The target is ribosome-binding factor A from Myxococcota, a bacterial protein that helps the small ribosomal subunit mature. Its site spans a helical surface, the neighbouring strands and their adjoining loops. The binder is a nanobody, and residues are numbered sequentially along each chain, not by an antibody scheme. All structures and binding outcomes here are computed predictions, with nothing measured in an assay.

Target sequence: MSEGRRARRVAELLRMHVTQLIARELGDPSLDALVITTVDVPDDLSIARIGVRLMVGDDDDKARKRSLRSLHRASGRLRRMLAPRLELRRVPELSFSYDTGHDAERRVEELLEEIHAESPED

Starting nanobody: QVQLQESGGGLVQAGGSLRLSCAASGTIISTNAMGWYRQAPGKERELVAGILVFGGTGYADSVKGRFTISRDNAKNTVYLQMNSLKPEDTAVYYCAVPEDPYYLYRGSKVYWGQGTQVTVSS

The two are predicted to dock like this:
């Protein structure tokens, strides 16, 4: 029970702090439009699997690859900056991947919501 | 309930400038990503500019260098400065707030404003 809750809390903190560090501390323009979509942390806190994508301009594989290379190069620096923020003796390893899995489904859902925009569910 | 009110649209000659405003209520813009979308007649809505919670910005390639998104947290207002306007920028422009405060991209679920018309004559 407490391990699952701890992993979930670490995942939530990672999403917030990694977002902040990318925006404020790395100074890497290739990451300015980067959004963290998912963070998955196993109960042993050994690794954080972080899904990312660009807000815009992600139709080009080159832009996707550039952002991942930048994150890979920065992963050690990110872990060092995360240590005091997470108050953990050992920060999870960071594994970044690009989130492409739901683009079409999310677009369809967005269009359906536009059709229904005048009828709020509340 | 999130409410967004766009203003500042109008008719302008090519090469001109406009500044769009989006007053928000029912949400606090300093804790949310904010976006500007546009929709030309017969086209899909597209995200043209976004500003993330911690200040990172992104722009579609078609507007990069010409458009600037910003926000005034004290007024709970987001702006889109549009310079060097072209006829292809003609569209209804929508302010948007994602349902997930950290999560703005092309396929995000968002709350929409009413939109403001921008018409650029050649």
């Amino acid at each position: 029970m407490s391990e699952g809750r701890r992993a979930r809390r670490v995942a939530e903190l990672l999403r917030m702090h990694v977002t902040q560090l990318i925006a404020r501390e790395l100074g890497d323009p290739s990451l300015d439009a980067l959004v963290i979509t998912t963070v998955d942390v196993p109960d042993d806190l050994s690794i954080a699997r972080i899904g990312v994508r660009l807000m815009v301009g992600d139709d080009d594989d080159k832009a996707r690859k550039r952002s991942l290379r930048s994150l890979h190069r920065a992963s050690g620096r990110l872990r060092r900056m995360l240590a005091p923020r997470l108050e953990l003796r050992r920060v999870p390893e960071l594994s970044f991947s690009y989130d492409t899995g739901h683009d079409a489904e999310r677009r369809v859902e967005e269009l359906l919501e536009e059709i229904h925009a005048e009828s709020p569910e509340d | 309930q999130v409410q967004l009110q766009e203003s500042g649209g109008g008719l302008v000659q090519a090469g001109g400038s406009l500044r769009l405003s989006c007053a928000a209520s029912g949400t606090i813009i300093s804790t949310n990503a904010m976006g500007w979308y546009r929709q030309a007649p017969g086209k899909e809505r597209e995200l043209v500019a976004g500003i993330l919670v911690f200040g990172g910005t992104g722009y579609a390639d078609s507007v990069k260098g010409r458009f600037t998104i910003s926000r005034d947290n004290a007024k709970n207002t987001v702006y889109l400065q549009m310079n060097s306007l072209k006829p292809e920028d003609t569209a209804v422009y929508y302010c948007a707030v994602p349902e997930d405060p950290y999560y703005l991209y092309r396929g995000s679920k968002v709350y929409w404003g009413q939109g403001t018309q921008v018409t650029v004559s050649s």

Each trial edits the template, meaning the best design so far, and is compared with it.

## Trial 1: Gly50Ser/Ser108Gly

Gly50Ser/Ser108Gly is predicted to render the binder far less potent at binding the target. In the template, Gly50 in CDR2 only grazes target Met55, and Ser108 in CDR3 grazes target Glu110. The variant has no reliable bound pose. Serine may crowd the space that glycine leaves, or the new glycine may loosen CDR3, but the two effects cannot be separated. Neither edit is kept.

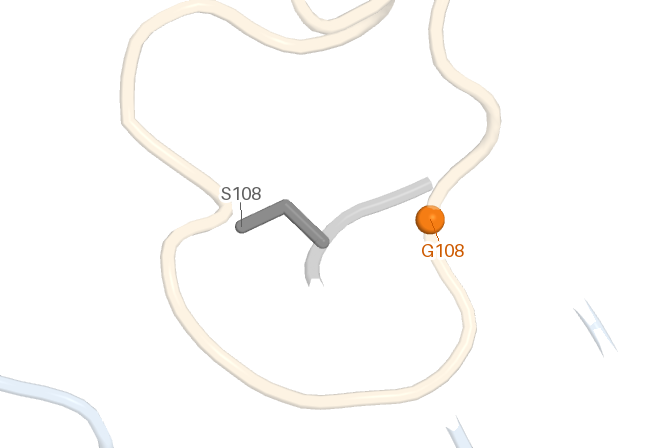
Ser108Gly on the template's pose, with no target residue near enough to draw; close-ups show the old side chain in gray, the new in orange and target residues in blue. These views use one predicted model apiece and draw its polar contacts as dashes; the text counts only contacts that most of the models share.

## Trial 2: Phe54Ser

For the Phe54Ser variant, the predicted affinity declines sharply. The binder's Phe54, in CDR2, rests against Thr19, Gln20 and Arg24 on a target helix. Though polar, these residues offer carbon surfaces that a broad ring can cover. Serine is probably too small to do so, and no convincing complex emerges. Phe54 stays.

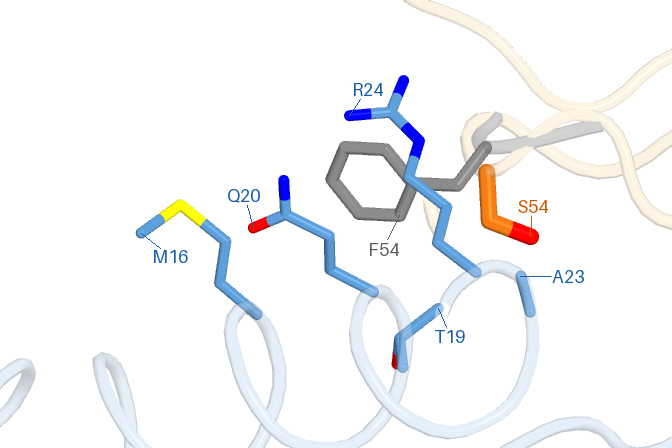
Phe54Ser on the template's pose, with target Thr19, Gln20 and Arg24.

## Trial 3: Phe54Leu/Leu104Ile

Once Phe54Leu/Leu104Ile is made, the modelled interaction is badly undermined. Both edits preserve hydrophobicity but alter shape. Leucine lacks the flat ring that meets the target helix, and isoleucine branches closer to the backbone than the CDR3 Leu104 that lies against target Met55. Either could spoil the fit. The variant cannot be placed with confidence and is dropped.

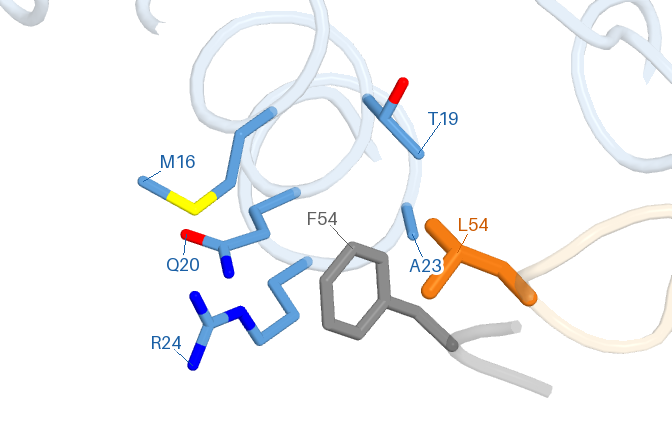
Phe54Leu beside target Thr19, Gln20 and Arg24.

## Trial 4: Tyr105Asp

Tyr105Asp renders the binder much less potent in the prediction. Tyr105, in CDR3, lies against target Arg53 and Met55 and hydrogen-bonds to target Arg106. Aspartate might seem suited to two arginines, but it probably lacks the reach and surface of tyrosine. No dependable pose is found, and the template is unchanged.

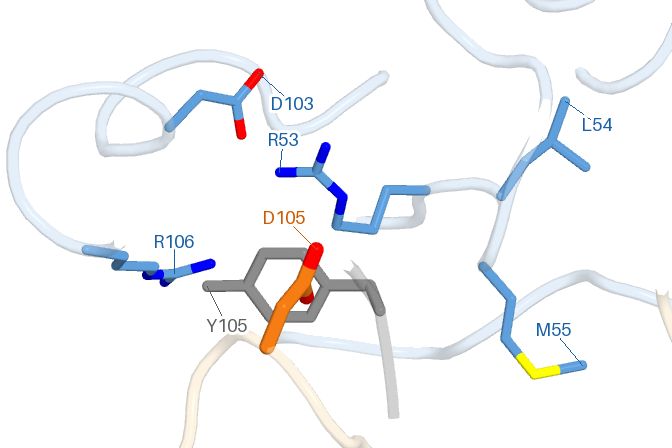
Tyr105Asp on the template's pose, with target Arg53, Met55 and Arg106.

## Trial 5: Tyr59Phe

For the Tyr59Phe variant, the computed affinity falls steeply. The edit removes only a hydroxyl from a CDR2 residue that just brushes target Val56, yet the binding pose becomes uncertain. So faint a contact does not explain the loss. Tyr59 is retained.

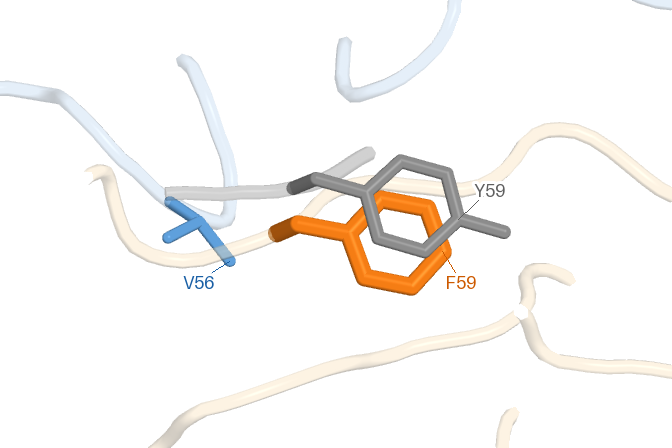
Tyr59Phe near target Val56.

## Trial 6: Asp100Ser

Once Asp100Ser is made, the predicted interaction is greatly weakened. Asp100, in CDR3, forms a salt bridge with Arg15 on the target helix. Serine is polar but cannot supply the negative charge, and the variant has no well-defined pose. The charge pair probably helps anchor the loop, and Asp100 stays.

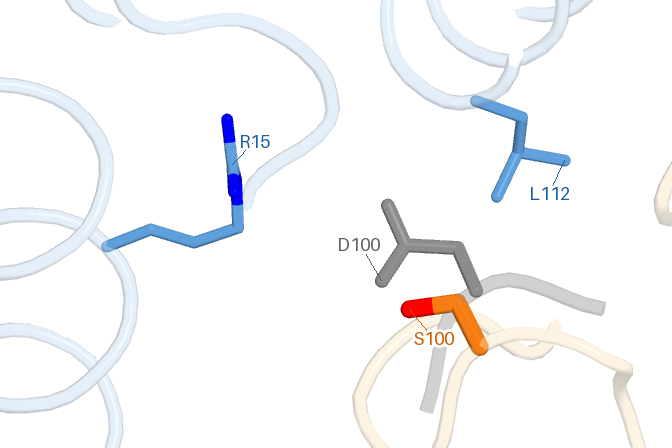
Asp100Ser with target Arg15 and Leu112.

## Trial 7: Asp100Leu/Leu104Phe

Asp100Leu/Leu104Phe is expected to make the binder far less potent. Leucine removes the charge facing target Arg15, while phenylalanine puts a larger ring where Leu104 meets target Met55. No credible pose results. Given trial 6, the missing salt bridge could account for the decline, so Leu104Phe cannot be judged separately. Both edits are discarded.

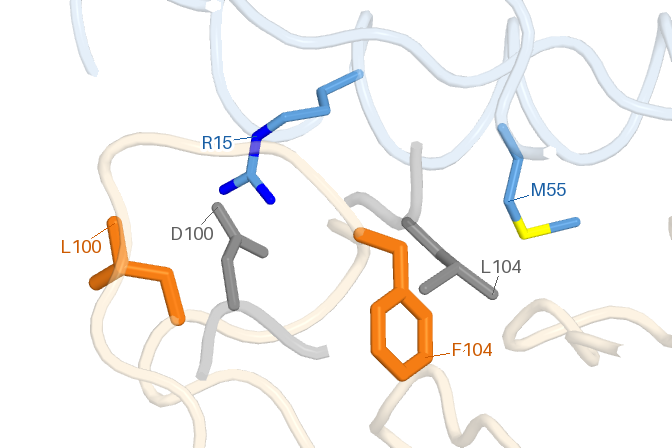
Asp100Leu/Leu104Phe with target Arg15 and Met55.

## Trial 8: Tyr105Phe

For the Tyr105Phe variant, the predicted affinity drops heavily. Phenylalanine retains the ring that meets target Arg53 and Met55, but has no hydroxyl to offer target Arg106, and the pose becomes unreliable. Together with Tyr105Asp, this suggests that the template needs a polar tip held out on a long aromatic side chain. Tyr105 remains.

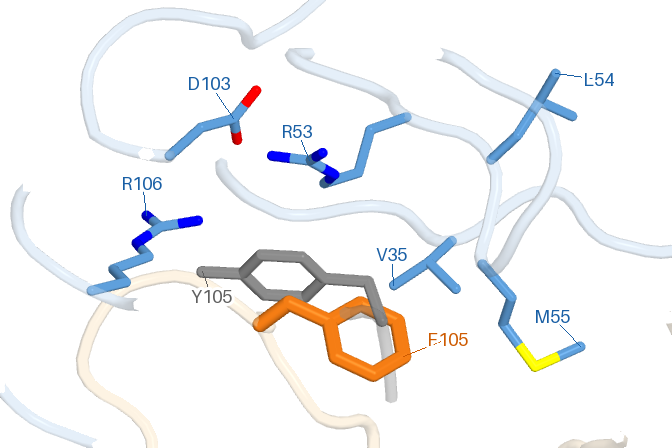
Tyr105Phe on the template's pose, with target Arg53, Met55 and Arg106.

## Trial 9: Phe54His/Tyr105Asp

Once Phe54His/Tyr105Asp is made, the computed interaction is severely undermined. Histidine replaces the ring on the target helix with a smaller, more polar one, and aspartate again removes the tyrosine beside target Arg53. The variant finds no trustworthy pose and is set aside. Tyr105Asp alone already causes a large predicted loss, so little is learned about histidine.

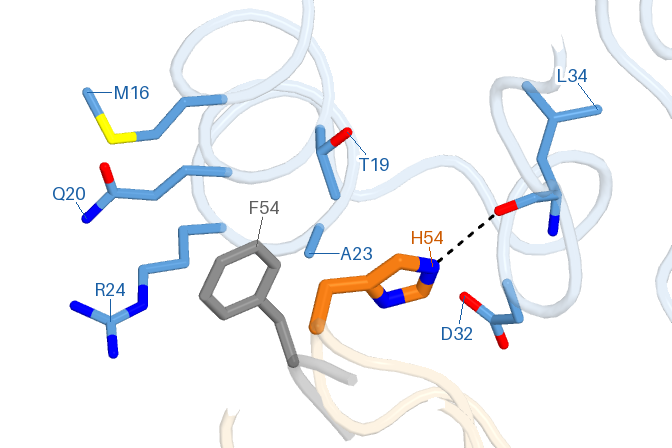
Phe54His with target Thr19, Gln20 and Arg24.

## Trial 10: Leu52Ile

Leu52Ile is predicted to leave the binder much less potent. Leu52, in CDR2, nestles against target Val35 and Met55. Isoleucine is the same size and similarly hydrophobic, yet gives no clear binding pose. Its earlier branch point may fit this patch poorly or disturb the loop that also carries Phe54. Leu52 stays.

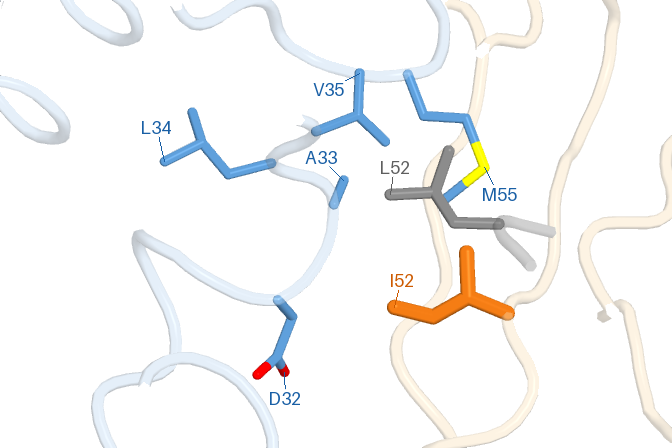
Leu52Ile with target Ala33, Val35 and Met55.

## Trial 11: Arg106Pro/Val110Asn

For the Arg106Pro/Val110Asn variant, the predicted affinity improves. Both edits are in CDR3. The binder's Arg106 makes a backbone-to-backbone hydrogen bond with target Met55 and a salt bridge with target Asp59. Proline gives up both and only skims target Arg53 and Met55, while the binder's Tyr105 also loses its contact with Met55. Neither valine nor asparagine at position 110 touches the target consistently.

The contacts therefore do not explain the gain. Proline restricts the backbone and might hold CDR3 in a useful shape, but neither edit is tested alone. The pair is carried forward as the new template.

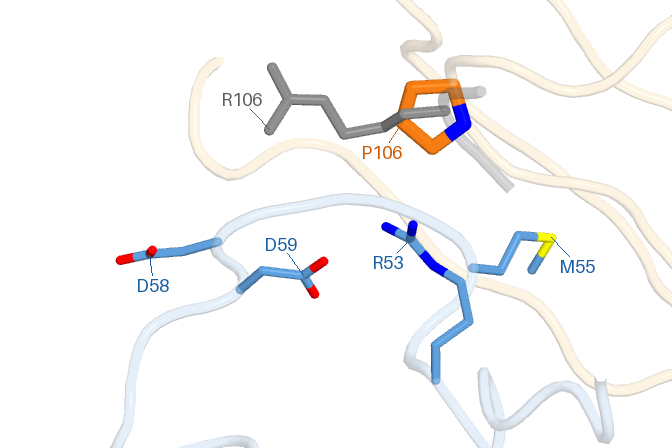
Arg106Pro with target Arg53, Met55 and Asp59.

## Trial 12: Phe54Asp

Once Phe54Asp is made, the modelled interaction is strongly undermined. The binder's Asp54 touches target Gln20 and hydrogen-bonds to its backbone, and makes another backbone-mediated hydrogen bond with target Arg24. However, the ring's packing against Thr19 and Arg24 is gone, and the binder's Leu52 loses a contact with target Ala33. The new polar bonds apparently cannot replace broad nonpolar coverage, as the serine result also hints. Phe54 is kept.

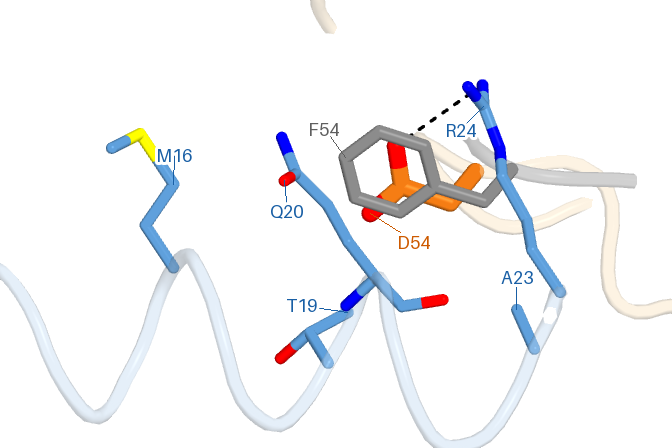
Phe54Asp with target Thr19, Gln20 and Arg24.

## Trial 13: Glu99Asp

Glu99Asp renders the binder neither more nor less potent in the prediction. The edit shortens a CDR3 side chain while preserving its charge. Neither version has a lasting contact with the target, which is consistent with the lack of effect. The template keeps Glu99.

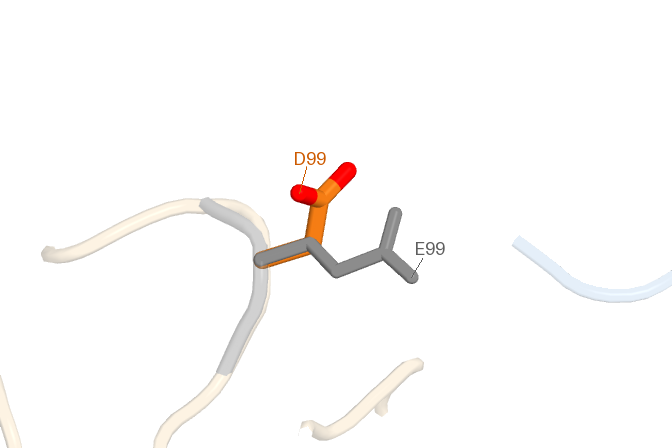
Glu99Asp, with the template laid onto the new pose and no target residue near enough to draw.

## Trial 14: Phe54Gln/Tyr103Asp

For the Phe54Gln/Tyr103Asp variant, the computed affinity declines. Gln54 keeps contact with target Thr19 and reaches Ala23, but loses Gln20 and Arg24. In CDR3, Tyr103 covers Val35 and Thr37 on a target strand; Asp103 keeps Val35, loses Thr37 and forms a salt bridge with target Arg53. Elsewhere, the binder's Tyr102 gains contact with target Arg15, and its framework Leu47 loses target Met55.

The new contacts seem not to repay the lost packing, although neither edit can be singled out. The template stands.

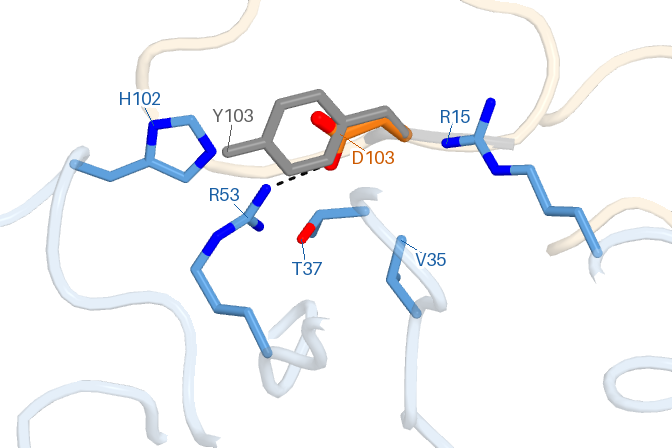
Tyr103Asp with target Val35, Thr37 and Arg53, the template laid onto the new pose.

## Trial 15: Tyr59Ser

Once Tyr59Ser is made, the predicted interaction is preserved much as in the template. Serine brushes target Val56 just as tyrosine does, and the binder's Tyr103 picks up a contact with target Arg15. The ring at position 59 thus appears dispensable here. Serine keeps the hydroxyl that phenylalanine lacks, but trial 5 uses an earlier template, so the contrast does not establish a role for that group. The edit is not adopted.

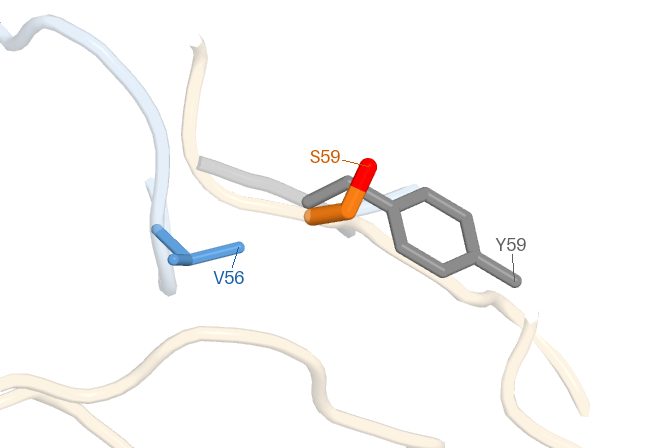
Tyr59Ser near target Val56.

## Trial 16: Tyr103Val

Tyr103Val is predicted to render the binder more potent. Valine retains both of tyrosine's contacts, target Val35 and Thr37, with a much smaller side chain. The binder's neighbouring Tyr102 also comes to rest against target Arg15. A compact nonpolar residue may suit this strand surface and let CDR3 settle closer. The Tyr102 contact also appears in trial 14, however, so it does not guarantee a gain. The edit is kept.

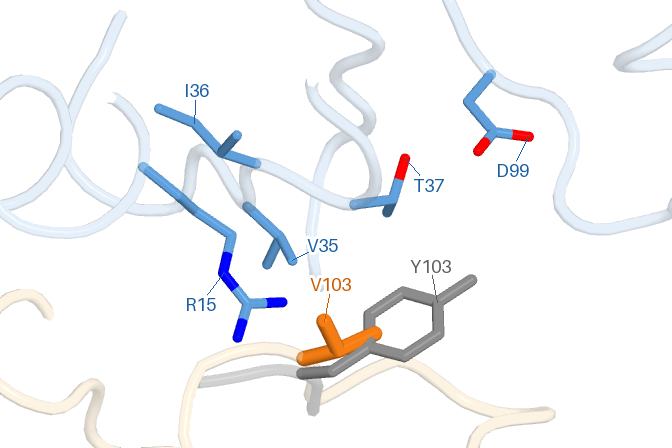
Tyr103Val with target Arg15, Val35 and Thr37.

## The resulting design

The best design overall is the starting nanobody with Tyr103Val/Arg106Pro/Val110Asn. It is predicted to bind better than the start, with moderate confidence in the modelled interface.

Final sequence: QVQLQESGGGLVQAGGSLRLSCAASGTIISTNAMGWYRQAPGKERELVAGILVFGGTGYADSVKGRFTISRDNAKNTVYLQMNSLKPEDTAVYYCAVPEDPYVLYPGSKNYWGQGTQVTVSS

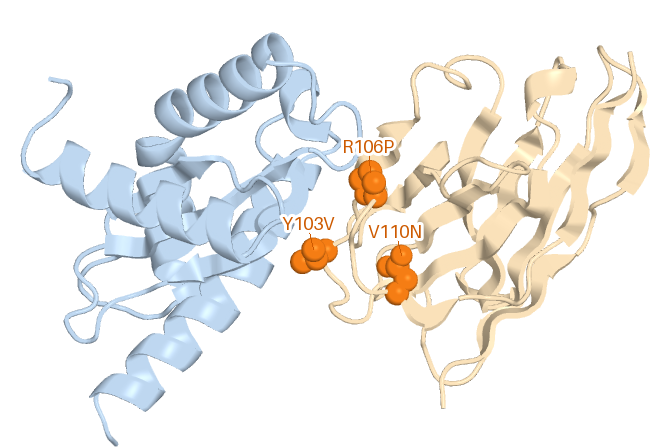
The whole final complex, with the target in pale blue, the binder in pale orange and the changed side chains as orange spheres.

## What this target wants

The predictions favor close nonpolar packing around target Val35 and Met55. The binder's Leu47 meets Met55 and Val56, Leu52 meets Ala33, Val35 and Met55, and Leu104 meets Met55. At binder position 103, compact valine is preferred to tyrosine for covering target Val35 and Thr37.

On the target helix, they favor Phe54 across Thr19, Gln20 and Arg24, and a negative charge at binder position 100 to pair with Arg15. The binder's Tyr102 adds packing against target Arg15, Met16 and Thr19. Tyrosine is also favored at binder position 105, beside target Arg53, though its substitutes are tested only on the starting design and its hydrogen bond to target Arg106 is not among the final contacts. Pro106 and Asn110 are supported only as a pair.

The predictions argue against small polar or acidic replacements for Phe54 and against neutralizing Asp100. They also warn against treating similar residues as interchangeable, since Leu52Ile, Tyr59Phe and Tyr105Phe each bring a large computed loss. Trading packing for new hydrogen bonds or salt bridges is not favored in either variant that does so.